The problem this site poses is one of mixed chemistry. The target, an HPt domain-containing protein from a Marinilabiliales bacterium, offers a greasy groove between helices, lined with leucine, isoleucine, methionine and aromatic side chains, while acidic and basic residues stand around its edge. A binder must fill the groove and also answer the charges. HPt domains relay phosphoryl groups in bacterial signalling. Every structure and every binding outcome described here was computed by a model; none was measured.

Target sequence: MDRQTKIVDLTYLKSMSEGNDELIKEMIDIFKKQIPEFLTEMNSFYEQGKFESLGALAHKAKSSVYIMGMSDLAAKLKDFELLAKKGEKQETYPNYIKEFEKSCAAAIDELDQLFS

Starting binder, an 81-residue minibinder: MLEELEKEVESLLKLFEEEEAKEKSEIYKKVIKLLKEIKENKENAEEKARKALLYAIMAGVDKAEYFKLMKFVKVAKILSQ

Co-folded model of the target and the binder:
Amino acid sequence: MDRQTKIVDLTYLKSMSEGNDELIKEMIDIFKKQIPEFLTEMNSFYEQGKFESLGALAHKAKSSVYIMGMSDLAAKLKDFELLAKKGEKQETYPNYIKEFEKSCAAAIDELDQLFS
Amino acid sequence: MLEELEKEVESLLKLFEEEEAKEKSEIYKKVIKLLKEIKENKENAEEKARKALLYAIMAGVDKAEYFKLMKFVKVAKILSQ
Repeated sequence: MDRQTKIVDLTYLKSMSEGNDELIKEMIDIFKKQIPEFLTEMNSFYEQGKFESLGALAHKAKSSVYIMGMSDLAAKLKDFELLAKKGEKQETYPNYIKEFEKSCAAAIDELDQLFS
Repeated sequence: MLEELEKEVESLLKLFEEEEAKEKSEIYKKVIKLLKEIKENKENAEEKARKALLYAIMAGVDKAEYFKLMKFVKVAKILSQ
């Protein structure tokens, strides 16, 4: 049984909010709203060849997933940020974006079940 | 630590007010509001500093800004004990 039991880890968010459920829900709502915006802009910057902007966006996405405790994705977004800011290994960028989309979709599903 | 808190809040306000002026951001406005509240009243400074840090992280602040806010949270925590 190789089920992913936990994609998000709210330990950091709960600690920083110190039991303020409304703040926790607000941060989660911001995260959920950011993801489709990130994906739209990542694809746009990639198609336009604006790789420095793509790298800056990956940095922003990394920060948001970090709060949700998604350490593996945050590490991948750090790699993506550094590559994109240098314009290196451009053929890998669609896969970075695809992994970001997949992981965030799974994270949102998990968050919806926790707060449904 | 109170003198350090006051120094840091002023430095952070200058930083975030400059960033918000260059790039309109509803999240930066939330950070600025919290910092101004701390500057005027140190009661609950730790809680407000933690909120400001969370908002700033979601806004994608750079490494230097992140560490300044982290230090600020630690200072505010010490003062509230």

The starting binder met the target mainly through its third helix. Binder L54 sat deepest, against target L13, M16, L23 and M27, with binder Y55, I57 and M58 alongside it. At the polar edge, binder R50 paired with target E18 and binder K30 with target E26, while binder E46 lay close to E18, like charge facing like. This design was the first incumbent.

The first variant carried three changes in helix 3: R to A at position 50, Y to L at position 55 and I to L at position 57. R50 had bridged to target E18, hydrogen-bonded to the backbone of M16 and covered both residues. Y55 had hydrogen-bonded to E26 and lain over E26, M27 and I30; I57 had touched Y12, S63 and I67. The binder with these changes was predicted to match the incumbent, which was retained. A50 kept only a marginal contact with M16, L55 reached M27 alone, and L57 held Y12 and I67. A new hydrogen bond from binder E47 to target N20 may have offset part of the loss.

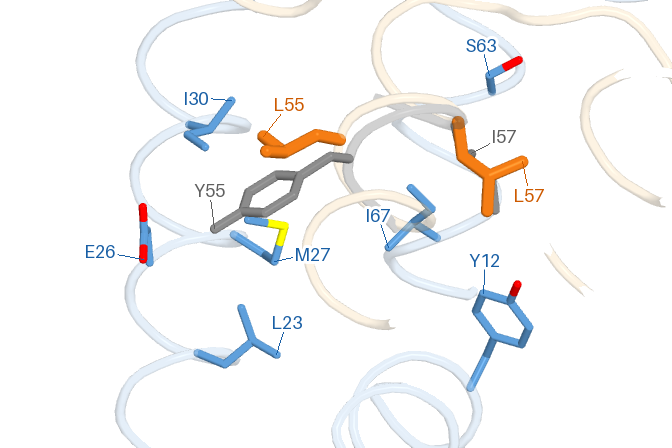
Close-up of Y55L and I57L, with the old side chains in gray, the new ones in orange and target residues Y12, L23, E26, M27, I30, S63 and I67 in blue. Only one of the repeated predictions is pictured each time, with dashes for its possible hydrogen bonds; the text goes by what most predictions agree on, which may be fewer bonds.

The second variant combined E to R at position 23, in a loop, with Y to H at position 55 and A to I at position 59. E23 and A59 had each made only slight contact with target K60; Y55 had its hydrogen bond and broad packing. These changes were predicted to render the binder less potent at binding the target, and the incumbent stayed. R23 now placed a positive charge near K60, and I59 gained little. H55 kept the hydrogen bond to E26 but covered only M27, so the smaller ring probably gave up useful surface.

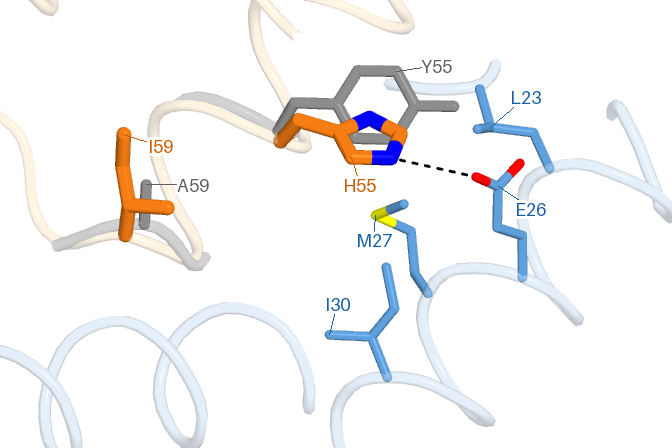
Close-up of Y55H and A59I, with target residues L23, E26, M27 and I30.

The third variant carried E to T at position 23, R to K at position 50 and Y to D at position 55, touching the same K60, E18 and E26 neighborhoods. With these changes, the binder was predicted to bind the target far less tightly, and the incumbent stayed. The model gave no reliable placement, so no new contacts could be read. One plausible contributor is D55, which would bring a negative charge to where Y55 had met E26 and two greasy residues.

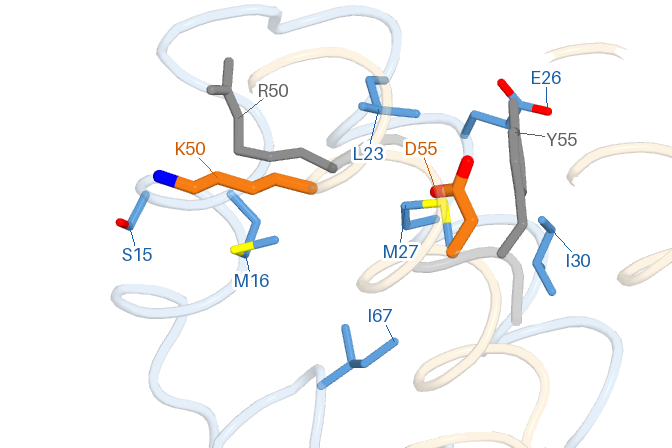
Close-up of R50K and Y55D, the variant laid onto the earlier design's pose, with target residues S15, M16, L23, E26, M27, I30 and I67.

Next evaluated was R to L at position 50 with I to T at position 57, replacing the arginine that paired with E18 and the isoleucine that rested on Y12, S63 and I67. This binder was predicted to bind more weakly than the incumbent, which was kept. L50 still lay against E18 but could offer it no charge, and T57 retained only I67. The lost salt bridge is a likely part of the cost, though the two changes were not separated.

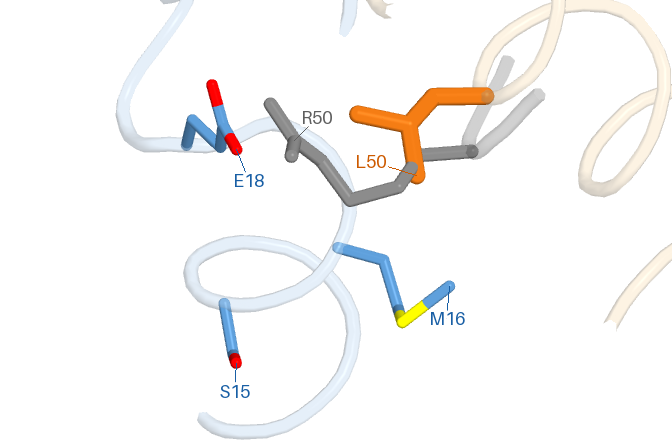
Close-up of R50L, with target residues S15, M16 and E18.

The following variant joined R to E at position 50, M to L at position 58 and A to G at position 59. M58 had filled a pocket formed by M27, I30, F31, S64 and I67, and its backbone had hydrogen-bonded to Q34. The binder with these changes was predicted to underperform the incumbent, which remained in place. E50 touched M16 but set a negative charge beside E18, a probable source of repulsion. L58 kept most of its contacts, losing F31, and G59 stayed marginal.

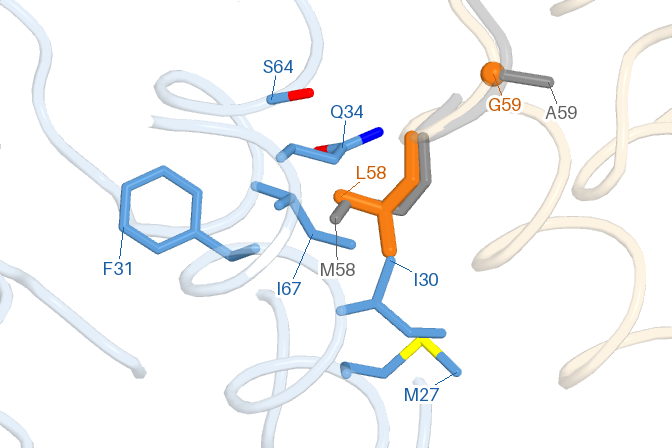
Close-up of M58L and A59G, with target residues M27, I30, F31, Q34, S64 and I67.

Two changes came next: L to Y at position 54, in the middle of the groove, and V to T at position 61, in the loop after helix 3. L54 had contacted L13, M16, L23 and M27; V61 had only grazed H59. The pair was predicted to render the binder far less potent at binding the target, and the incumbent stayed. No dependable pose emerged. A bulkier, polar-tipped tyrosine may not have fitted the space that leucine filled.

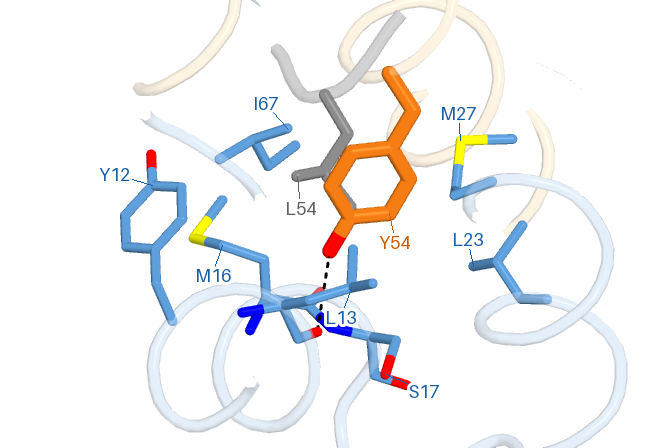
Close-up of L54Y, with target residues Y12, L13, M16, S17, L23, M27 and I67.

Another variant altered the edge of the interface: E to K at position 47, G to A at position 60 and V to A at position 61. E47 had lightly touched N20, G60 had brushed H59, K60 and S63, and V61 had brushed H59. With these changes, the binder was predicted to bind the target less tightly, so the incumbent was retained. K47 remained marginal at N20, A60 rested on target K60, and A61 lost steady contact. These small shifts do not clearly explain the result.

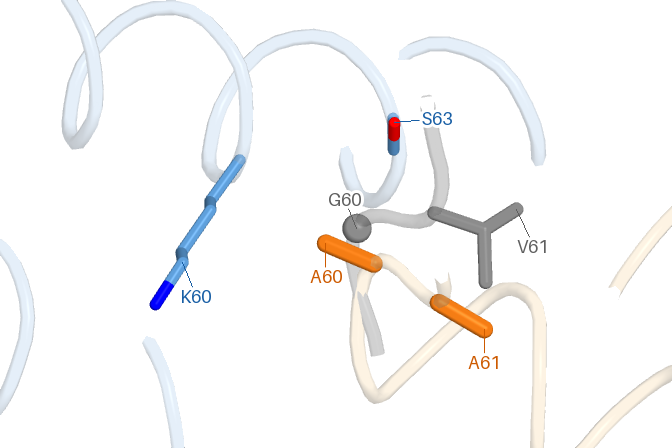
Close-up of G60A and V61A, with target residues K60 and S63.

Also evaluated was M to W at position 58 with A to Y at position 59, placing two large aromatics where M58 had occupied its pocket and A59 had sat near K60. This binder was predicted to bind far more weakly than the incumbent, which stayed. The model did not settle on a trustworthy pose. Excess bulk is a reasonable suspicion, but it cannot be assigned to one position.

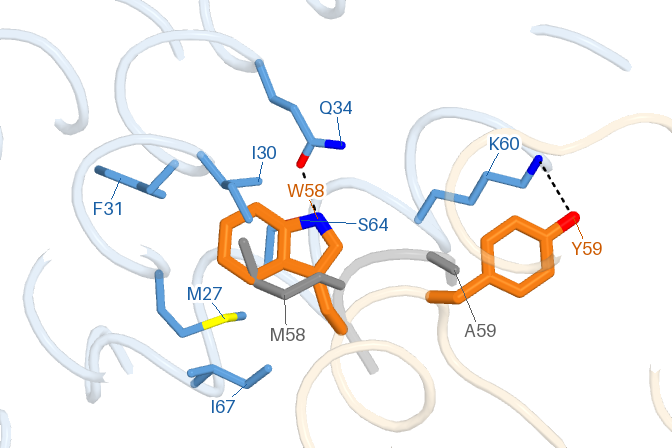
Close-up of M58W and A59Y, with target residues M27, I30, F31, Q34, K60, S64 and I67.

The next variant paired L to A at position 54 with A to P at position 59, shrinking the central leucine and putting proline into helix 3. The binder with these changes was predicted to underperform the incumbent by a wide margin, and the incumbent stayed. Again no confident placement was available. Alanine could not fill the leucine's space, and proline tends to disrupt helices; either could have contributed.

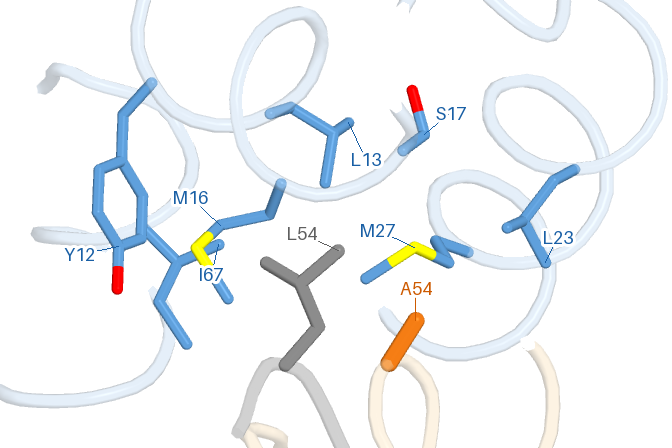
Close-up of L54A, with target residues Y12, L13, M16, S17, L23, M27 and I67.

The variant after that combined E to N at position 46 with I to T at position 57. E46 had faced the like charge of E18, and I57 had touched Y12, S63 and I67. The pair was predicted to render the binder more potent at binding the target, and it became the new incumbent. N46 made no steady contact, and T57 kept only I67. Removing the repulsion at E18 is the likeliest benefit, although the changes were never tested apart.

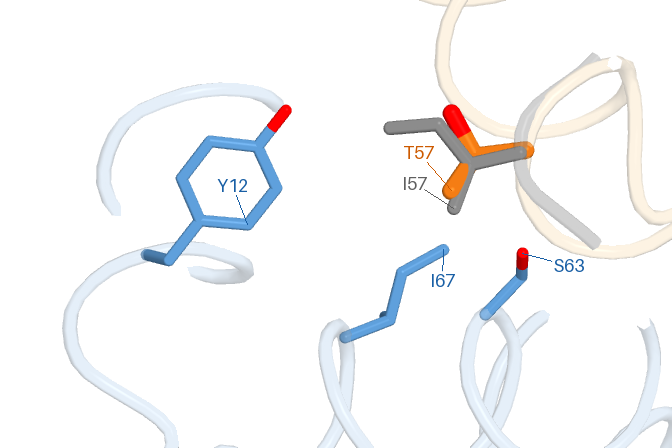
Close-up of I57T, with target residues Y12, S63 and I67.

On this new background came K to H at position 30, in helix 2, and R to N at position 50. K30 had formed a salt bridge with E26, and R50 its salt bridge with E18 and hydrogen bond to the M16 backbone. With these changes, the binder was predicted to bind the target less tightly, and the incumbent stayed. H30 lost steady contact and N50 touched only M16. Two salt bridges to acidic target residues had gone, which probably mattered.

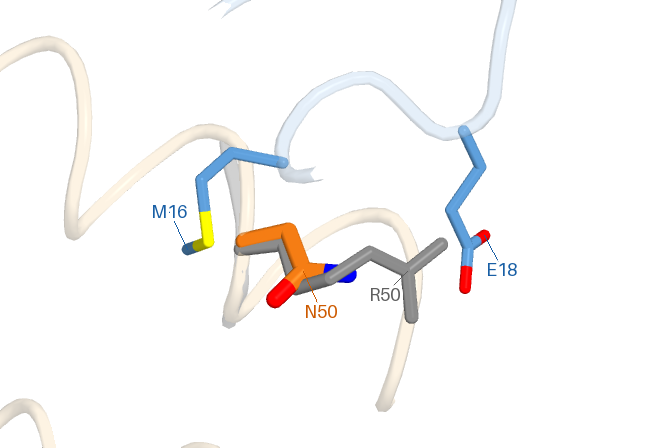
Close-up of R50N, with target residues M16 and E18.

Then evaluated was K to F at position 51 with G to L at position 60. K51 had lain against L23, and G60 had made light contact with H59, K60 and S63. This binder was predicted to bind far more weakly than the incumbent, which was kept. F51 actually spread over S17, N20 and L23, and L60 rested on K60, but the salt bridge from binder E23 to K60 and the V61 backbone hydrogen bond to H59 were lost. Those losses may have contributed, yet the contacts do not account for so large a drop.

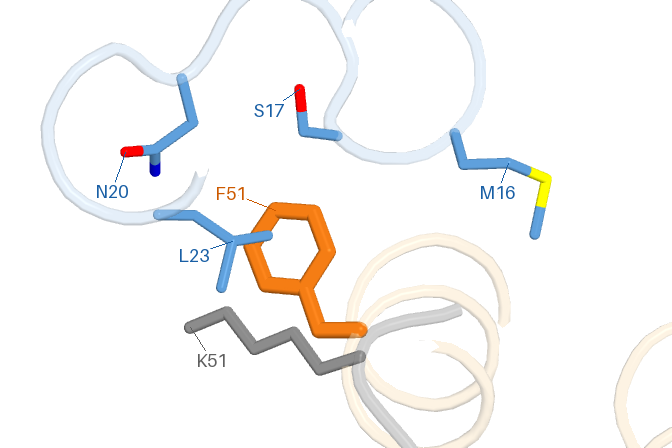
Close-up of K51F, with target residues M16, S17, N20 and L23.

The next pair was M to F at position 58 and A to G at position 59. In the incumbent, M58 lined I30, F31, S64 and I67 and hydrogen-bonded through its backbone to Q34; A59 was marginal at K60. The binder with these changes was predicted to outbind the incumbent and replaced it. F58 kept every one of those contacts and added M27, while G59 stayed marginal. The flat aromatic ring probably suited this greasy pocket, despite the loss of the K30 salt bridge with E26.

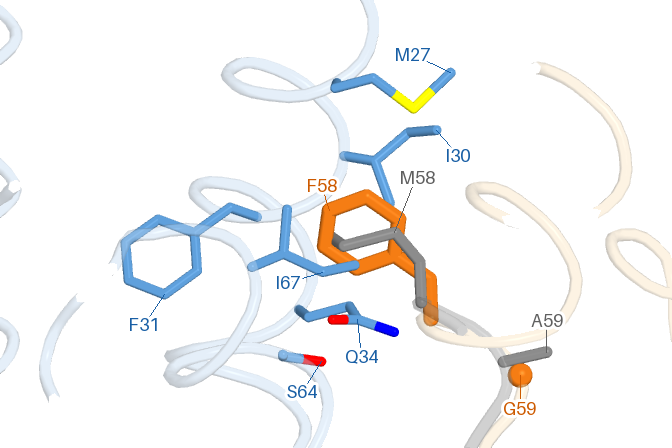
Close-up of M58F and A59G, with target residues M27, I30, F31, Q34, S64 and I67.

Two further changes were V to A at position 31, in helix 2 and away from the target, and L to F at position 53, where leucine had lightly touched Y12 and M16. They were predicted to render the binder less potent at binding the target, and the incumbent stayed. F53 settled on M16, and N46 gained a hydrogen bond to E18, whereas T57 lost S63. These contacts, mostly gains, do not explain the decline.

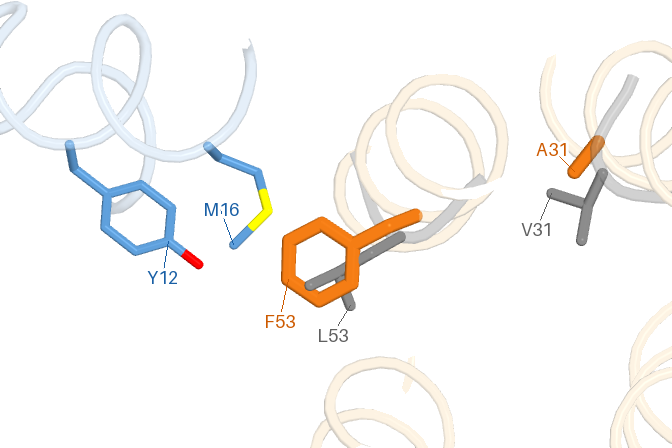
Close-up of L53F and V31A, with target residues Y12 and M16.

The same L to F change at position 53 then appeared with I to L at position 27, in helix 2, and K to E at position 63, in helix 4. I27 had made slight contact with I30; K63 had made none. With these changes, the binder was predicted to bind the target more tightly, and it became the incumbent. F53 now covered both Y12 and M16, L27 rested on I30, N46 hydrogen-bonded to E18, and R50 gained the S15 backbone. The broader greasy contact plausibly helped, but no single change can be credited.

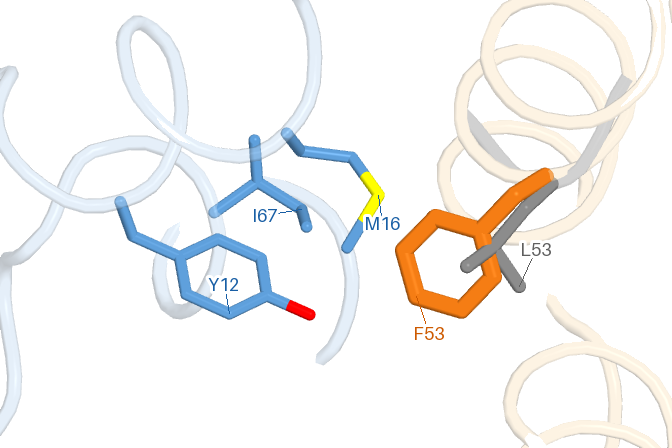
Close-up of L53F, with target residues Y12, M16 and I67.

Evaluated next were E to L at position 8 and F to I at position 16, both in helix 1, with V to A at position 31 in helix 2. None of the three had touched the target. This binder was predicted to bind more strongly than the incumbent and took its place. The new residues made no target contact either. Elsewhere, K30 regained its salt bridge with E26 and V73 reached M16, while F58 lost I30. Any benefit was presumably indirect, through the binder's own packing, but the contacts cannot confirm this.

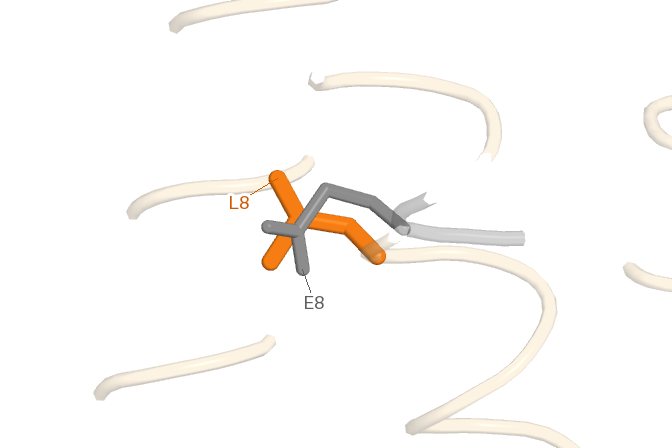
Close-up of E8L, where no target residue is close enough to be drawn.

That last variant was the best overall, predicted to bind far better than the starting design, with a confident modelled interface.

Final binder: MLEELEKLVESLLKLIEEEEAKEKSELYKKAIKLLKEIKENKENANEKARKAFLYATFGGVDEAEYFKLMKFVKVAKILSQ

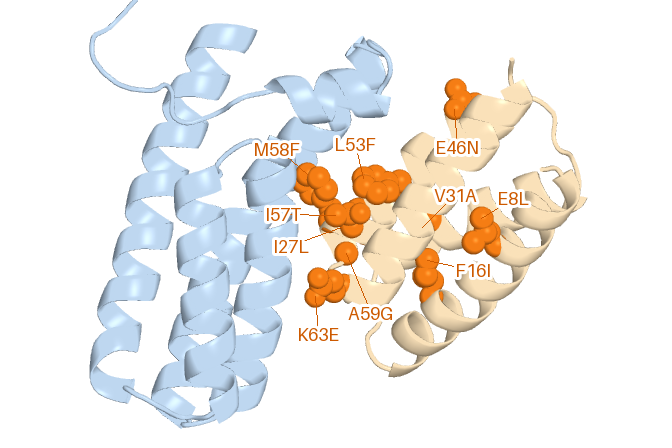
The whole final complex, with the target in pale blue, the binder in pale orange and the side chains that differ from the start as orange spheres.

Taken together, the predictions favor a binder whose third helix fills the groove with well-sized greasy side chains and meets the acidic edge with positive or neutral polar ones. Position 54 carries the center: leucine was kept throughout, and both variants that replaced it, with tyrosine or alanine, fell sharply, though each had a second change. Position 58 favored phenylalanine; leucine and tryptophan appeared in weaker variants, again with companions. Phenylalanine at 53 can cover Y12 and M16, but its value depended on the accompanying changes.

Near E18, arginine at 50 looks preferable to lysine, leucine, glutamate or asparagine, although alanine there appeared in a variant that held level. Asparagine at 46 avoids the repulsion that glutamate invites. Near E26, lysine at 30 offers a salt bridge, and tyrosine at 55 combines a hydrogen bond with greasy cover; histidine and aspartate there accompanied losses, while leucine was in the level variant. Threonine at 57 is acceptable in the right company, having appeared in both a weaker and a stronger variant. Lysine at 51 and glycine at 60 are best left alone, since changing them together was costly. What to avoid is acid beside E18 or E26, positive charge beside K60, and side chains too large or too small for the central groove.